The target is an endonuclease from Sphingomonadaceae.

Target sequence: MYKHVLGFAALAAGLTALAIPAEAQVRRGHAVVGRTASGQGIARWRSATREPGAATVRRGLQLSDGRGYRHERSRDYGPGHASVDRSTQFNNGRGATIARDASWGDGSFSGSRTTTLNNGDSYRRTTTATANGDGTANYSSSFTGPQGATRTVSGTVPTRR

Starting binder sequence: EEKKRLEKENEKALAKAIKKAEKIFKKGIKKGIELEEIRYEVADYLVDAIQKLAKRPGISAKIIIKALAKLELYFGDEEDAEILSKVLSA

All structures and outcomes here come from computation, with none measured in an assay.

The first variant, G76E, ranks lower than the starting design. Binder Gly76 lies in a loop, where its backbone hydrogen-bonds to target Arg113. Glutamate might seem a good partner for arginine, but the variant cannot be placed reliably on the target. The loop may need a backbone shape that glycine adopts more easily.

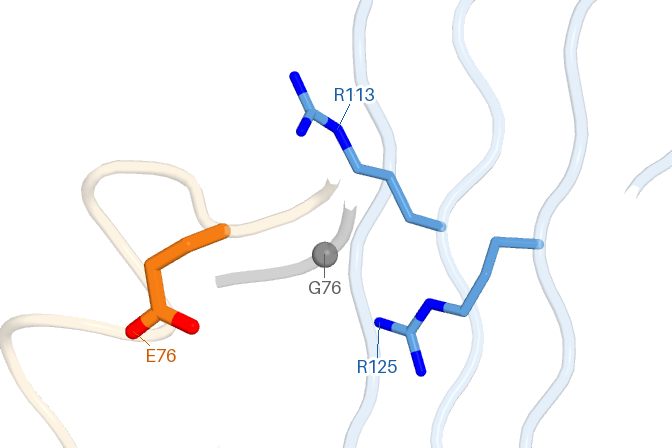
G76E overlaid on the earlier pose near target Arg113 and Arg125, with the old side chain gray, the new one orange and target residues blue. These views use one predicted model apiece and draw its polar contacts as dashes; the description keeps to bonds found in a majority of the models.

V47A/Y74F/F75P is predicted to be deleterious. In the parent sequence, Val47 in helix 2 rests against target Phe143, Arg151 and Val153. In helix 3, Phe75 also meets target Phe143, while Tyr74 has no consistent partner. The variant's binding mode is uncertain. Lost nonpolar surface or a helix distorted by proline could be responsible, but the edits cannot be separated.

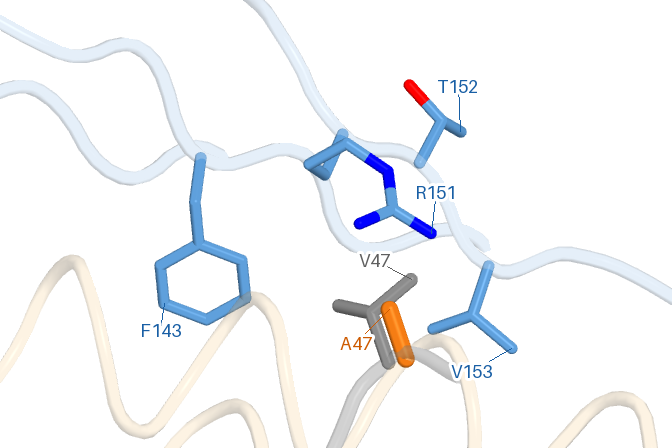
V47A overlaid on the earlier pose, beside target Phe143, Arg151, Thr152 and Val153.

E36M/Y40M/E79K also ranks lower and yields no dependable pose. Binder Glu36 and Tyr40, both in helix 2, originally flank target Tyr123, and Glu79 in helix 4 forms salt bridges with target Arg75 and Arg100. Putting lysine beside those arginines is a plausible liability, though the methionines may contribute.

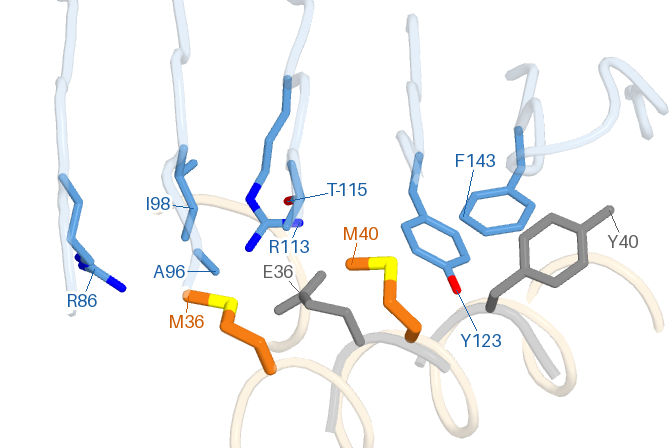
Y40M and E36M with target residues including Arg113, Thr115, Tyr123 and Phe143.

With A54K, the design ranks far higher. Binder Ala54 in helix 2 only grazes target Tyr139, whereas lysine reaches the backbone of target Ser154 and hydrogen-bonds to it. Binder Leu88 also gains contact with target Val157. The long side chain probably helps by tying the helix to an available backbone group on a target strand. This variant becomes the parent sequence.

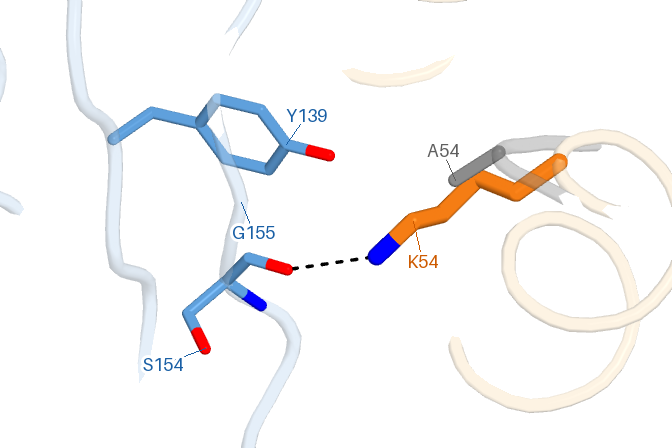
A54K beside target Tyr139, Ser154 and Gly155.

D44S is predicted to be beneficial and is carried forward. Binder Asp44 in helix 2 forms a salt bridge with target Arg151, which the smaller serine only brushes. The contacts do not explain the gain, although binder Asp48 already pairs with that arginine and may make another acid unnecessary.

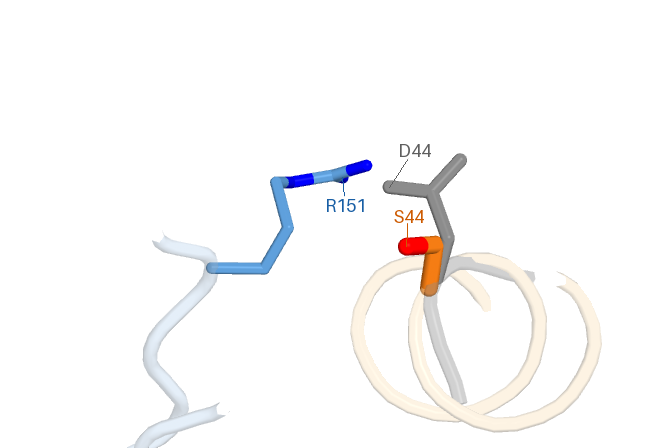
D44S next to target Arg151.

E72R ranks far lower than the parent sequence. From helix 3, binder Glu72 forms a salt bridge with target Arg125 and a hydrogen bond with target Thr127. With arginine here, the complex has no trustworthy arrangement. A bulky positive side chain facing Arg125 is the likely problem.

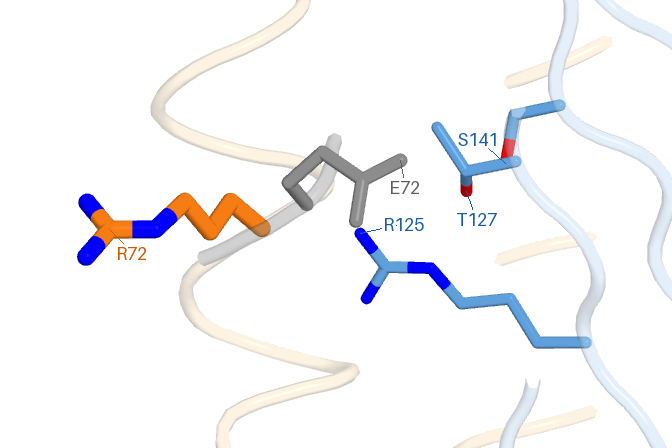
E72R with target Arg125, Thr127 and Ser141.

The predicted effect of S89T is neutral, so the edit is not kept. Near the end of helix 4, serine and threonine alike only skim target Thr159, and the added methyl group finds little to do.

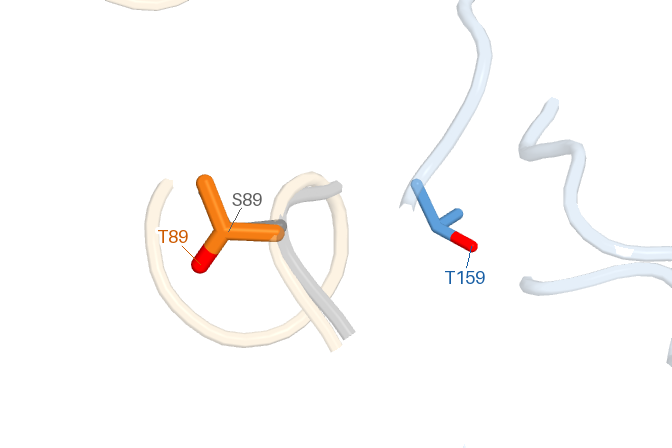
S89T near target Thr159.

The variant Q51N/E72L/F75N ranks higher. In helix 2, binder Asn51 keeps glutamine's hydrogen bond to the backbone of target Thr152 and adds contact with target Val153. Leu72 gives up the salt bridge and the Thr127 contact but still lies against target Arg125. Asn75 leaves Arg125 while retaining contact with target Phe143 and a backbone hydrogen bond to target Arg113. Nearby, binder Asp77 shifts from target Arg100 toward Arg113 and Arg125, which may make up for the lost acid. No single edit can be credited, and all three enter the parent sequence.

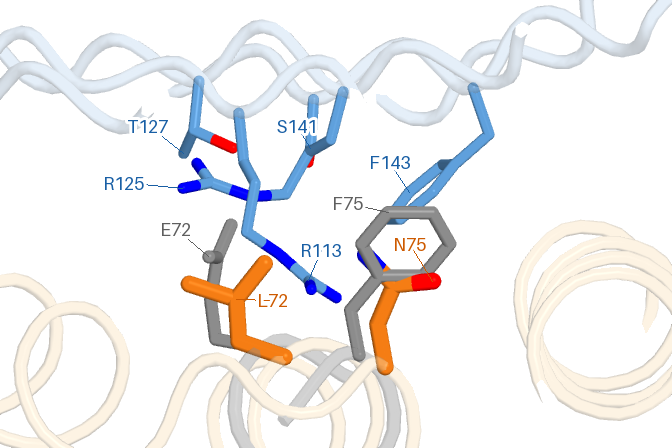
E72L and F75N among target Arg113, Arg125, Thr127, Ser141 and Phe143.

L72A is predicted to be strongly deleterious. Unlike leucine, alanine keeps no steady hold on target Arg125, and binder Glu79 and Asp80 lose their packing against target Arg100 and Arg125, respectively. Since both glutamate and leucine are accommodated, position 72 appears to need enough length to reach Arg125 without bringing a positive charge.

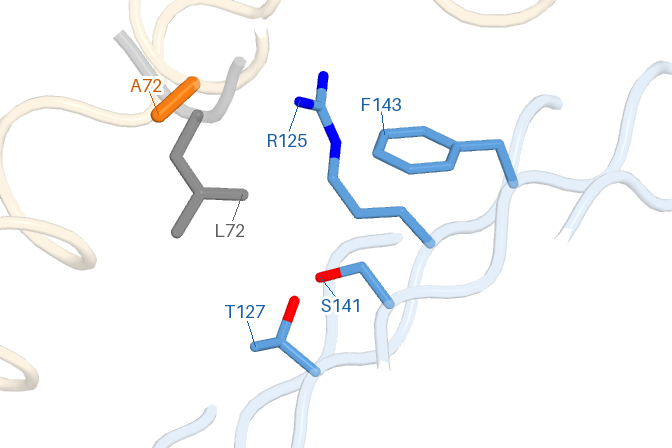
L72A with target Arg125, Thr127, Ser141 and Phe143.

Y40L leaves the ranking about level and is not adopted. Binder Tyr40 spans target Tyr123, Phe143, Thr144 and Gly145 and hydrogen-bonds to the backbone of Ala149. Leucine keeps only the two aromatic partners, and binder Asn51 loses its contacts with target Thr152 and Val153. Nonpolar contact with the rings may be enough at position 40.

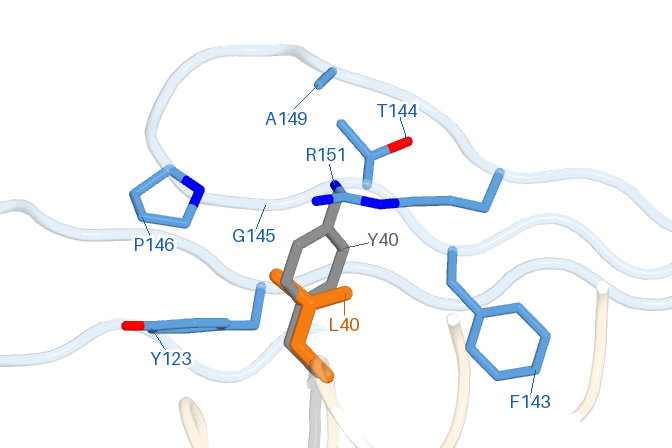
Y40L with target residues including Tyr123, Phe143, Thr144, Gly145 and Ala149.

After the edit D77H, the design ranks far lower. Binder Asp77, in the loop before helix 4, forms salt bridges with target Arg113 and Arg125. Histidine still touches both and hydrogen-bonds to Arg125, but is mostly uncharged. Binder Asp80 and Leu84 also lose packing against target Arg125 and Phe109, respectively. Touching these arginines seems a poor substitute for balancing their charge.

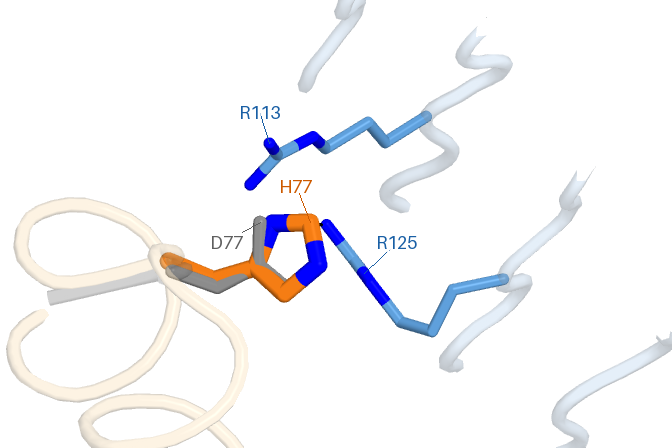
D77H beside target Arg113 and Arg125.

E37K/E41N/N75Y is predicted to be neutral, and the parent sequence stays. In helix 2, position 37 hardly reaches target Tyr123 and position 41 has no regular partner, before or after. Binder Tyr75 lies against target Arg113, Arg125 and Phe143 but lacks the backbone hydrogen bond, and binder Glu34 loses a salt bridge with target Arg94. Gains and losses may cancel.

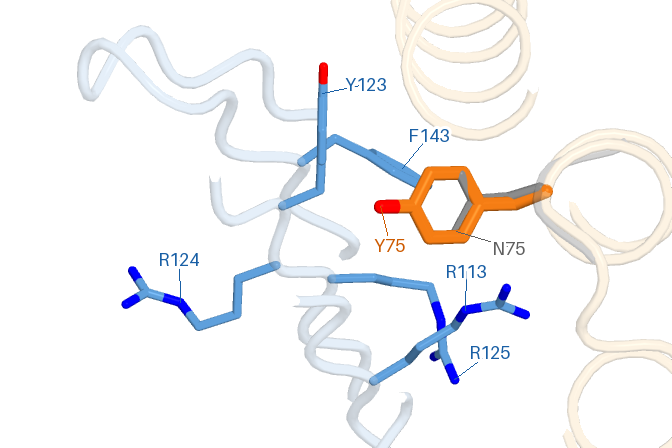
N75Y with target Arg113, Tyr123, Arg124, Arg125 and Phe143.

For E34F/I38T/K70E, the ranking changes little and the edits are set aside. At binder loop position 34, phenylalanine trades the salt bridge with target Arg94 for contact with target Leu117 and Tyr123, apparently an even exchange. Positions 38 and 70 remain without steady target partners.

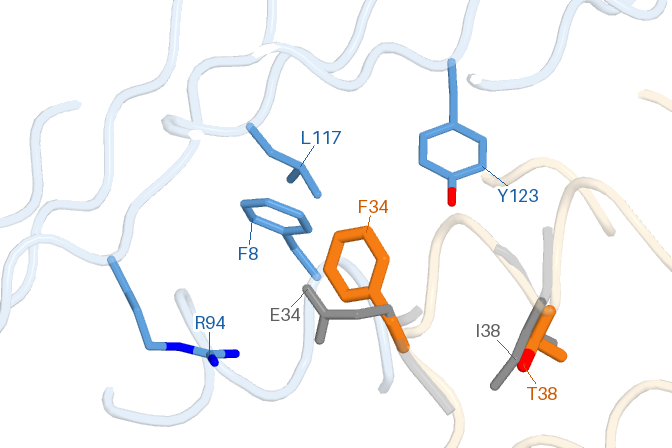
E34F and I38T with target Phe8, Arg94, Leu117 and Tyr123.

E36K ranks about the same as the parent sequence, which is retained. Like glutamate, the binder's lysine rests on target Thr115 and Tyr123, and it also reaches Leu117. Charge reversal is probably tolerated because the contact depends on the side chain's carbon stem, with no salt bridge to lose.

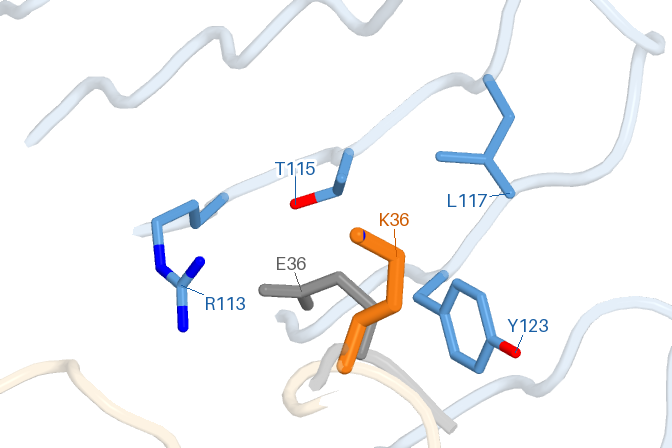
E36K among target Arg113, Thr115, Leu117 and Tyr123.

The combination E34M/Y40L/N51Q is predicted to be neutral and is not carried forward. Binder Met34 swaps target Arg94 for Leu117 and Tyr123, much as phenylalanine does. Leu40 now meets only target Tyr123, with which binder Glu37 gains a hydrogen bond. Gln51 holds the backbone of target Thr152 but loses Val153. This part of the interface seems to accept several arrangements.

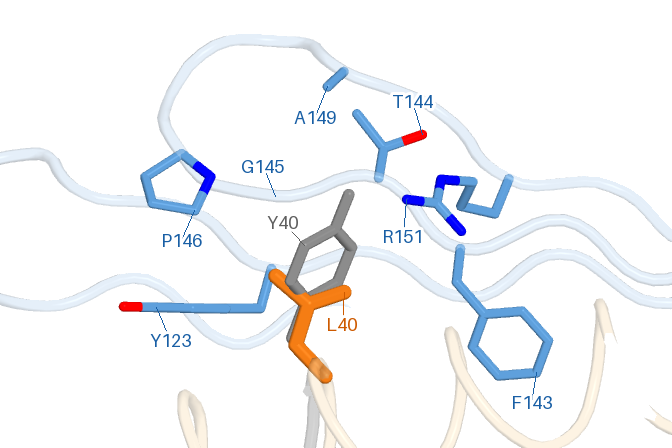
Y40L with target residues including Tyr123, Phe143, Ala149 and Arg151.

I29K makes no appreciable difference to the ranking and is left out. Neither isoleucine nor lysine at this binder position in helix 1 consistently touches the target, which fits the lack of change.

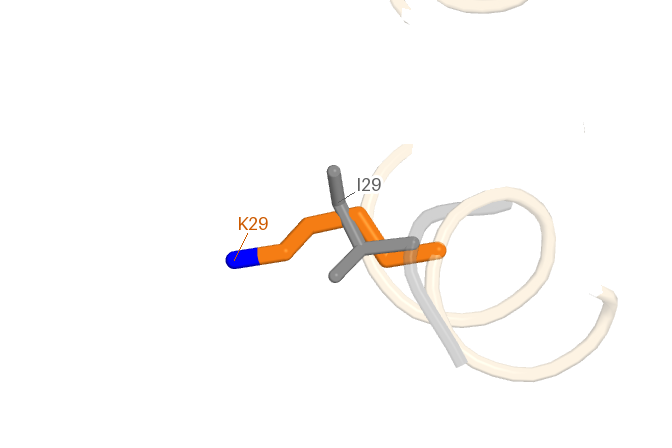
I29K, with no target residue close enough to draw.

L88R ranks far lower, leaving the parent sequence in place. Binder Leu88 in helix 4 nestles against target Ala129, Tyr139 and Val157, whereas arginine finds no stable partner. Binder Ala61 and Ile64 also lose contact with Val157 and Tyr139, respectively. New salt bridges from binder Asp77 and Glu79 do not compensate, suggesting that the charged side chain disrupts an important hydrophobic cluster.

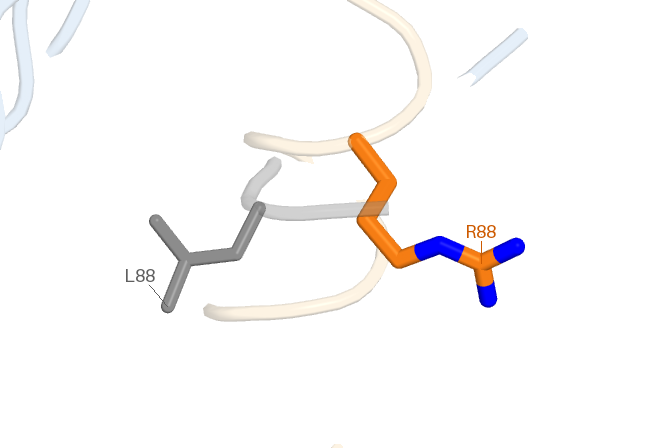
L88R, with the earlier binder overlaid on the new pose and no target residue close enough to draw.

The best design overall carries D44S/Q51N/A54K/E72L/F75N. It ranks far higher than the starting design, and its interface is predicted with confidence.

Final binder sequence: EEKKRLEKENEKALAKAIKKAEKIFKKGIKKGIELEEIRYEVASYLVDAINKLKKRPGISAKIIIKALAKLLLYNGDEEDAEILSKVLSA

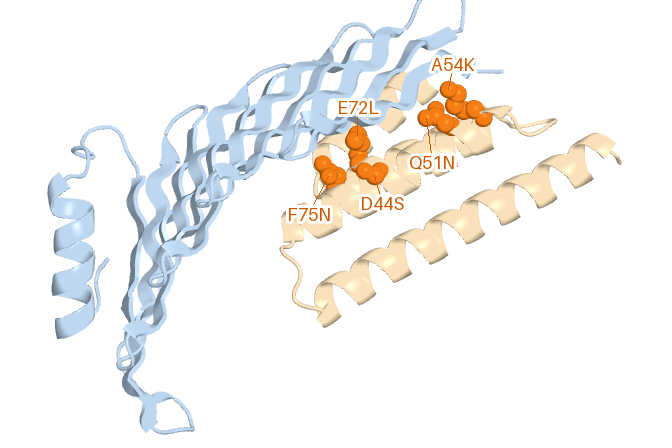
The final complex, with the target pale blue, the binder pale orange and side chains that differ from the start as orange spheres.

Against this target, the predictions favor a binder that covers the nonpolar parts of the strands and offers acids to the neighboring arginines. Binder Leu88 belongs with Ala61 and Ile64 over the patch formed by target Ala129, Tyr139 and Val157. Binder Val47 and Leu71 cover target Phe143, and Ile83, Leu84 and Val87 cover target Phe109, although these are not tested individually. Binder Asp77 should stay negative for target Arg113 and Arg125, with Glu79 and Asp80 supplying further salt bridges. Position 72 suits an uncharged or acidic side chain long enough to reach target Arg125. Lysine at 54 and an amide at 51 provide hydrogen bonds to the target backbone at Ser154 and Thr152, and serine is preferred to aspartate at 44.

Binder positions 34, 36, 40 and 75 allow some variety, while the edits tried at 29 and 89 change little. The predictions argue against arginine at 72 or 88, alanine at 72, histidine at 77 and glutamate in place of Gly76. They also counsel caution with proline at 75 and lysine at 79, each seen only alongside other edits.